Binder mutations against an F5/8 type C domain-containing protein

The target was a metazoan F5/8 type C domain-containing protein, with this sequence: MFDLALLSAGACIAEVTSSDVNYPPENIIDGTNETFWTTTGLYPQHFIISFTSPVLIQTVEIKCVNVKGLLVDRSVQNVPEDFERIQKRVLDHVEGQQQTEEFQLADDTTAQHLKFTITSGHDHFAAVYRVHVNGRAVHQSM

The starting design was a 79-residue minibinder: GGEIDLEYAKETYKKLKKKAENIENMSEEEIRELLDEVEKLYKELIEEYGGSEELIELVYEIIKKLKIFFIVNLVLKNQ

Computed backbone of the complex, before any changes:
């Protein structure tokens, strides 16, 4: 299993609803916990991670701040459309600390796109430091 | 009803922008209160005039400034 949500692995941010030039959404998938993307618009806000090909996902982990409502959706289409809900969480506020949430997904969870929607927050803004997607490419195992 | 007048919105914007220029002297609670006011104005403008009105972009710039300042102070200070 490998982290599939990396710029170096060919993943990209296909869409984001708000951004600041100093804290762009690519910071979510740059492989470090030191950089972040931050919401600058009103909730809900989302970003979409797209992989180079369909992947089979085992786990997803998100490191963030001030996130309360979180939805995770997947799409198997060639374009980031036709999303299906796979996770819904309400994250607790931890004063002075980052939030970490890990999802163990069903064995047959495939995707080419993952959409993360922050529906609400513990403050007027939220930040996402890292998304970690452990899995494998579907067609490479042939 | 719930219709916001554009001249009233412009005057409110000027007031909020002036408050935001003093951000370095504001407490966390004062910044949150200002964000509540600016986000309310932004929401009302979007509802009445849609996303293409020039004032909406100006109000959004205040929101962005306040949020980035707050993030830097909240996140970096707790490092």

Every structure and binding outcome here was computed, and none was measured in an experiment.

In the first trial, Tyr42Met with Phe70Trp was, as I read the prediction, a large loss for binding. The binder's Tyr42, on helix 2, had rested against the target's Leu42, and Phe70, on helix 3, against the target's Asp123 and Phe125. The variant could not be placed reliably. Tryptophan may have been too bulky, but either mutation could have been responsible. The starting design remained the template, the best design so far.

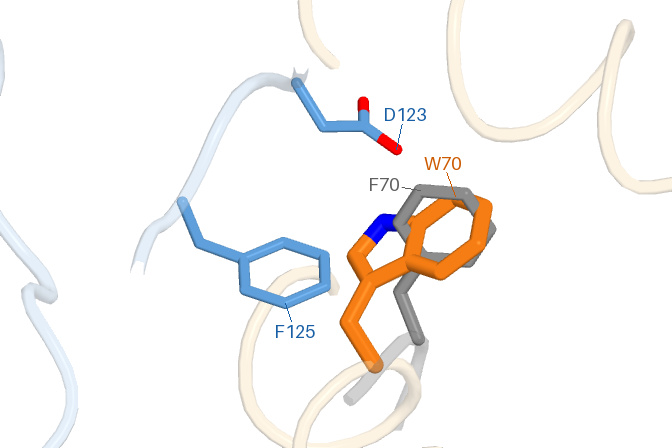
Phe70Trp near the target's Asp123 and Phe125, laid onto the earlier pose, with the old side chain gray, the new one orange and target residues blue. These views use one predicted model apiece and draw its polar contacts as dashes; the text counts only contacts that most of the models share.

The second trial concerned Leu35Tyr, and predicted binding worsened sharply. Leu35, on helix 2, had lain against the target's His124. With tyrosine there, no dependable pose emerged, suggesting too little room for a large polar ring.

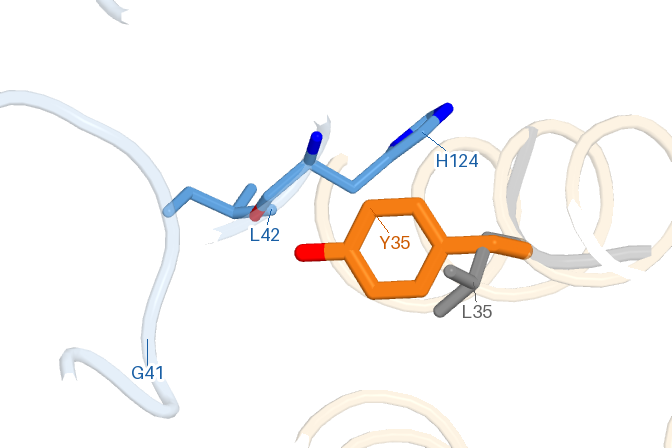
Leu35Tyr laid onto the earlier pose, near the target's Gly41, Leu42 and His124.

Tyr60Gln with Ile68Thr, compared with the template, was predicted to reduce affinity. On helix 3, Tyr60 had both touched and hydrogen-bonded to the target's Thr40, while Ile68 met the target's Asp20 and Tyr23. Both replacements offered less nonpolar surface, which may explain why the variant's placement was uncertain.

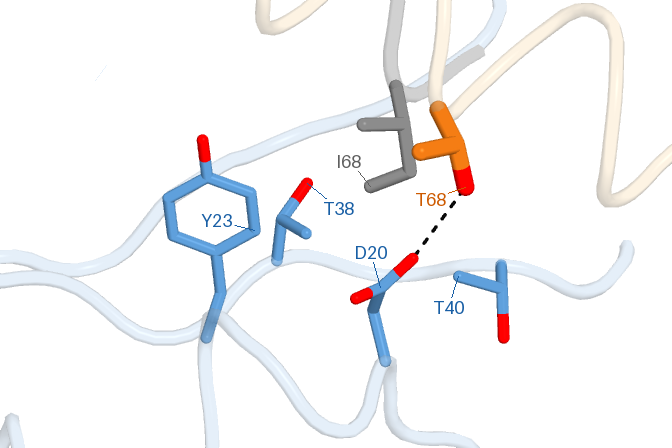
Ile68Thr with the target's Asp20, Tyr23, Thr38 and Thr40.

The fourth trial, Lys43Arg with Ile71Val in the binder, strengthened predicted binding. Lys43, on helix 2, had only grazed the target's Leu42, whereas the longer arginine settled against it. On helix 3, valine kept isoleucine's contacts with the target's Phe36, Thr38 and Phe125 and added Tyr23, perhaps sitting more snugly among these rings. The pair was carried forward as the template.

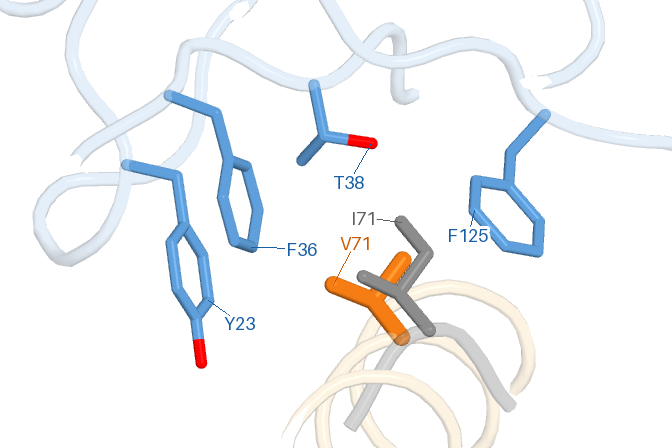
Ile71Val with the target's Tyr23, Phe36, Thr38 and Phe125.

Given Arg32Leu and Arg43Lys, the next variant was expected to fall far short of the template. Arg32, on helix 2, had formed a salt bridge with the target's Asp123, which uncharged leucine could not do, and restoring Lys43 gave up the contact with the target's Leu42. Neither new residue held a persistent contact, and the binder adopted a different pose.

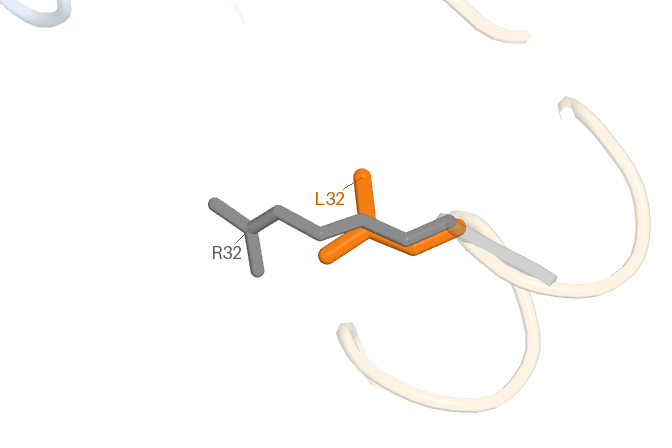
Arg32Leu, with the old binder laid onto the new pose and no target residue near enough to draw.

Leu35His with Val71Gln was strongly unfavorable for predicted binding. Leu35 had leaned on the target's His124, and Val71 on its largely aromatic patch. Polar groups are costly to bury without hydrogen-bond partners, a plausible reason that no convincing pose was found.

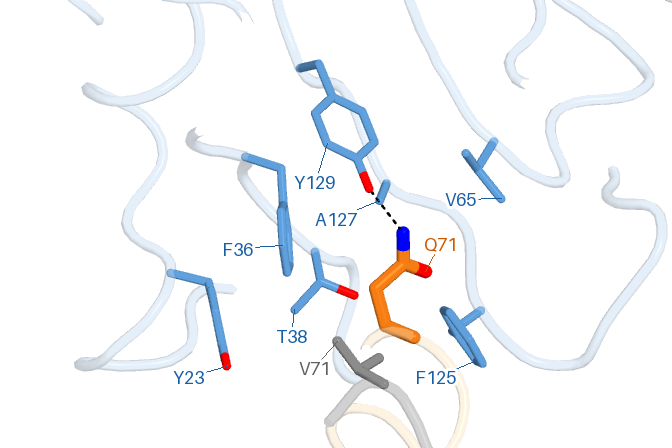
Val71Gln with the target's Tyr23, Phe36, Thr38, Val65, Phe125, Ala127 and Tyr129.

To my eye, Ile68Leu with Val71Pro was a heavy loss for modelled binding. In the template, Ile68 touched the target's Asp20, Tyr23 and Thr40, next to the patch under Val71. The variant had no trustworthy pose. Proline lacks the backbone hydrogen that a helix needs and may have distorted helix 3, so the trial said little about leucine itself.

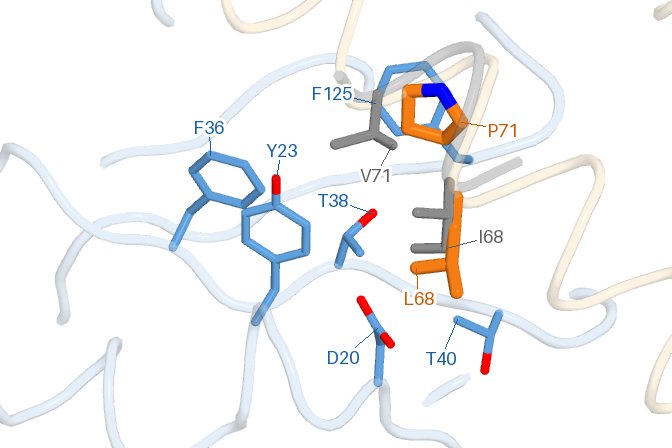
Ile68Leu and Val71Pro with the target's Asp20, Tyr23, Phe36, Thr38, Thr40 and Phe125.

The eighth trial paired Lys67Glu with Ile68Ala, and computed binding worsened greatly. Lys67, on helix 3, had lain against the target's Thr40 and His124 and donated hydrogen bonds to the backbone of Gly41 and His124. Glutamate could not donate those bonds, and alanine removed most of Ile68's bulk. Either change might account for the unresolved pose.

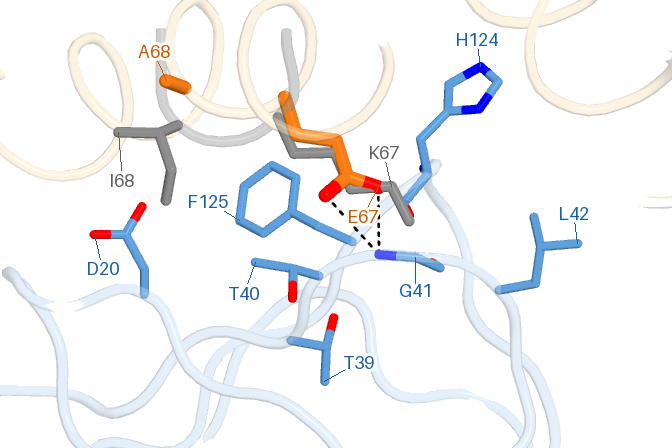
Lys67Glu and Ile68Ala with the target's Asp20, Thr39, Thr40, Gly41, Leu42, His124 and Phe125.

Arg32Lys, relative to the template, was predicted to reduce affinity drastically. Despite keeping the charge, lysine lost the salt bridge to the target's Asp123, and the pose shifted. The binder's Leu35 and Asp36 left the target's His124, which met the binder's Tyr42 and Tyr60 instead. The binder's Glu39 left the target's Leu42 and approached the like-charged Asp123. Arginine's reach and broad guanidinium group apparently mattered beyond charge alone.

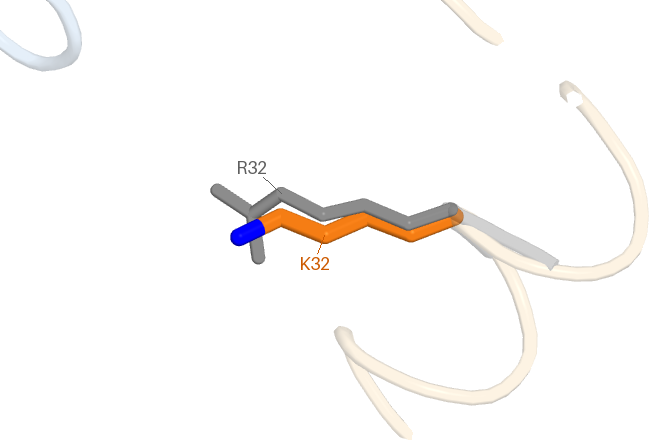
Arg32Lys, with the old binder laid onto the new pose and no target residue near enough to draw.

The tenth trial, Lys64Ile with Ile68Thr on helix 3, weakened predicted binding. Lys64 had formed a salt bridge with the target's Asp20 and touched its Thr40, but isoleucine kept only Thr40. Thr68 made no lasting contact, and the binder's Lys67 also came away from Thr40. The grip around Asp20 seemed to have loosened, though the mutations' shares could not be separated.

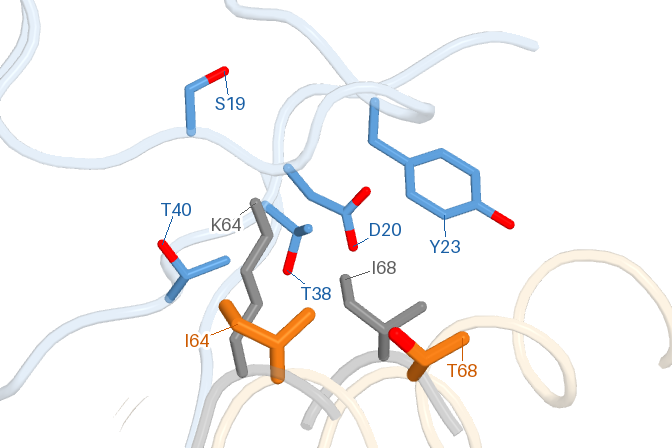
Lys64Ile and Ile68Thr with the target's Ser19, Asp20, Tyr23, Thr38 and Thr40.

With Ile68Tyr, the variant was expected to bind far less well than the template. Where isoleucine had nestled against the target's Asp20, Tyr23 and Thr40, tyrosine merely brushed Asp20, Asn22 and Tyr23. The binder's Lys64 also lost its salt bridge to Asp20. The ring probably fitted poorly and disturbed its neighbor.

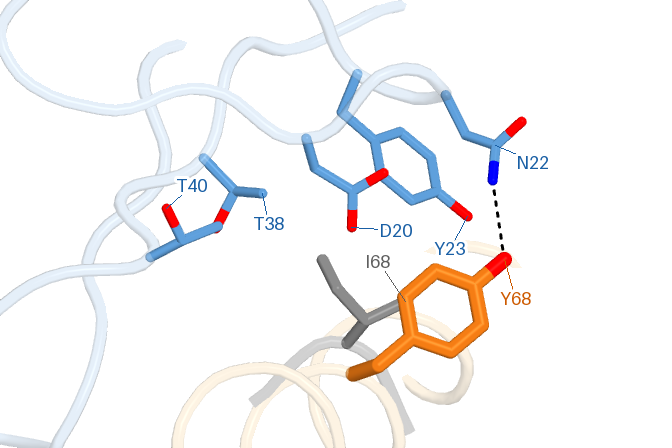
Ile68Tyr with the target's Asp20, Asn22, Tyr23, Thr38 and Thr40.

Phe70Leu was strongly favorable for predicted binding and became the template. Both side chains rested on the target's Phe125, so the contacts did not explain the gain. A smaller, more flexible hydrophobic group may have let helix 3 seat better, which would also fit the earlier result for the pair containing tryptophan.

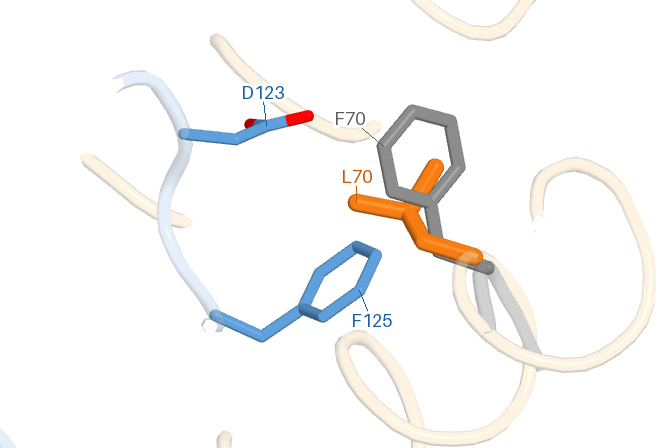
Phe70Leu with the target's Asp123 and Phe125.

I took Glu39Gln with Gln79Tyr to be a loss for predicted binding. On helix 2, Gln39 lacked glutamate's charge but still touched the target's Leu42. At the binder's tail, tyrosine traded a hydrogen bond with the target's Tyr129 for contacts with its Val65, Gly96, Gln97 and Gln98, including a hydrogen bond to the Gly96 backbone. Broader contact did not make a better design, and the cause of the decline was unclear.

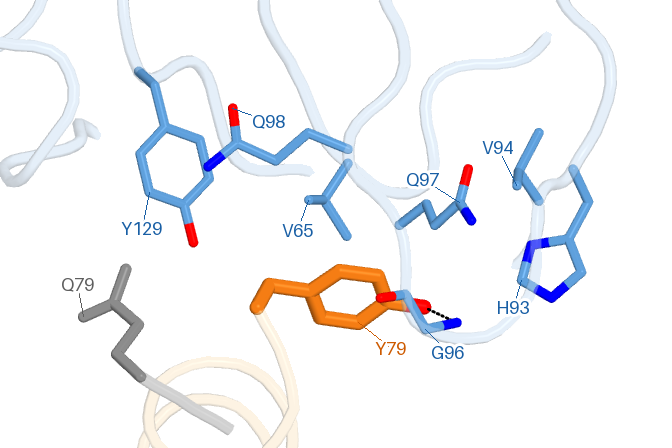
Gln79Tyr, with the old binder laid onto the new pose, near the target's Val65, His93, Val94, Gly96, Gln97, Gln98 and Tyr129.

The fourteenth trial combined Lys67Ile with Val71Ile, and modelled binding held about level. Ile67 gave up lysine's backbone hydrogen bonds and lay against the target's Thr40 and Phe125, while the binder's Glu39 gained a hydrogen bond to the target's His124. Ile71 touched the same residues as valine. Gains and losses may have cancelled, and the template stayed unchanged.

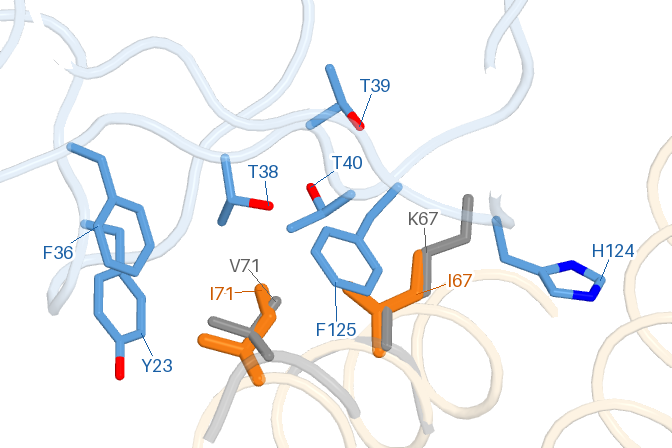
Lys67Ile and Val71Ile with the target's Tyr23, Phe36, Thr38, Thr39, Thr40, His124 and Phe125.

Tyr42Glu with Lys67Ile, compared with the template, was predicted to enhance affinity. The binder's Glu42 touched the target's Leu42, as tyrosine had. Ile67 again exchanged hydrogen bonds for nonpolar contact with the target's Thr40 and Phe125, and the binder's Glu39 again engaged His124. The better result than in the previous trial could have come from Glu42, from keeping Val71, or both. This variant became the template.

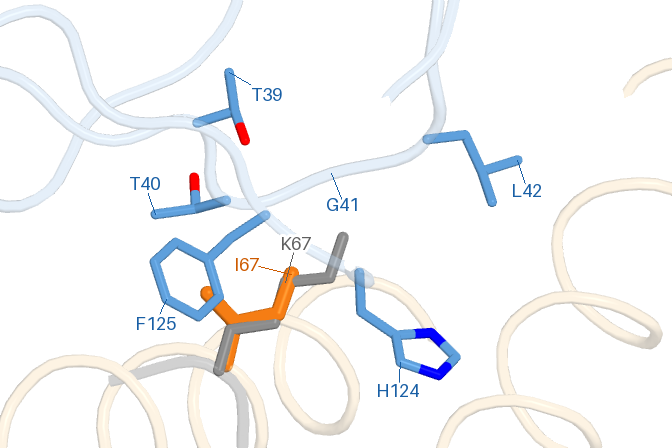
Lys67Ile with the target's Thr39, Thr40, Gly41, Leu42, His124 and Phe125.

The sixteenth trial, Leu6Ile with Leu74Trp in the binder, left predicted binding essentially as it was. Position 6, on helix 1, made no persistent target contact in either form. On helix 3, Trp74 extended leucine's contact with the target's Phe125 to Phe36, Val65 and Tyr129. Elsewhere, the binder's Ile68 gained Thr40 and Leu70 gained His124, but Arg32 came off His124. The extra surface brought no evident net benefit, and the template was retained.

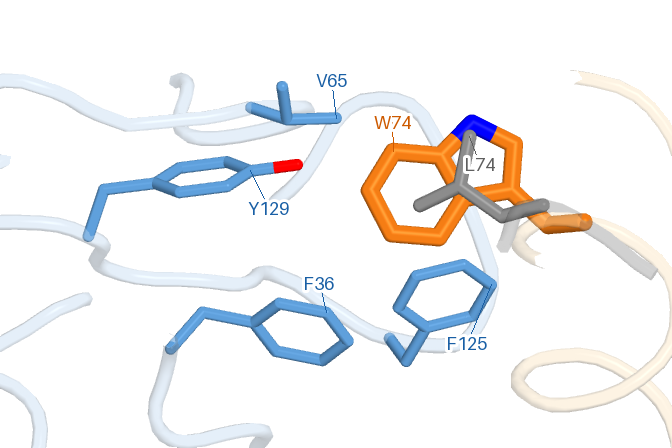
Leu74Trp with the target's Phe36, Val65, Phe125 and Tyr129.

The best design came from the fifteenth trial and carried Tyr42Glu, Lys43Arg, Lys67Ile, Phe70Leu and Ile71Val. It was predicted to bind far better than the starting design, with a confidently modelled interface: GGEIDLEYAKETYKKLKKKAENIENMSEEEIRELLDEVEKLERELIEEYGGSEELIELVYEIIKKLIIFLVVNLVLKNQ

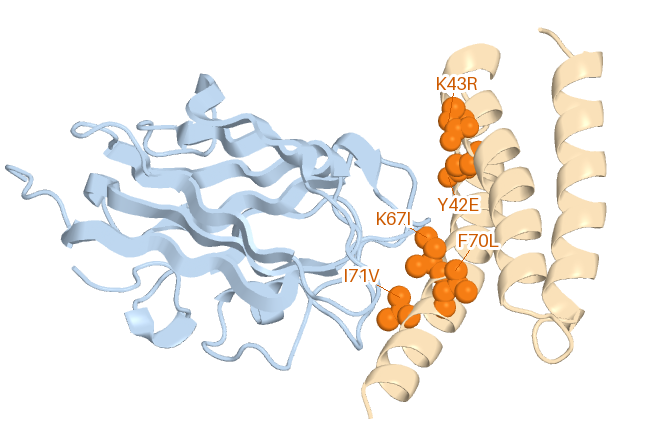
The final complex, with the target pale blue, the binder pale orange and side chains that differ from the start as orange spheres.

The predictions favored compact hydrophobic side chains on helix 3, facing the target's Tyr23, Phe36, Thr38, Thr40 and Phe125. Ile67, Ile68, Leu70 and Val71 filled this role, supported by Leu74 and Val75. Nearby, the binder's Tyr60 hydrogen-bonded to the target's Thr40, and Lys64 paired with its Asp20. On helix 2, the predictions favored Arg32 against the target's Asp123, Leu35 and Glu39 against its His124, and Glu42 and Arg43 against its Leu42.

The clearest things to avoid, each modelled alone, were lysine at binder position 32, tyrosine at 35 or 68, and phenylalanine in place of leucine at 70. Glutamine or proline at 71, glutamate at 67 and smaller residues at 68 also fared poorly, though only in pairs. Overall, the predictions favored a close fit and intact salt bridges over larger side chains.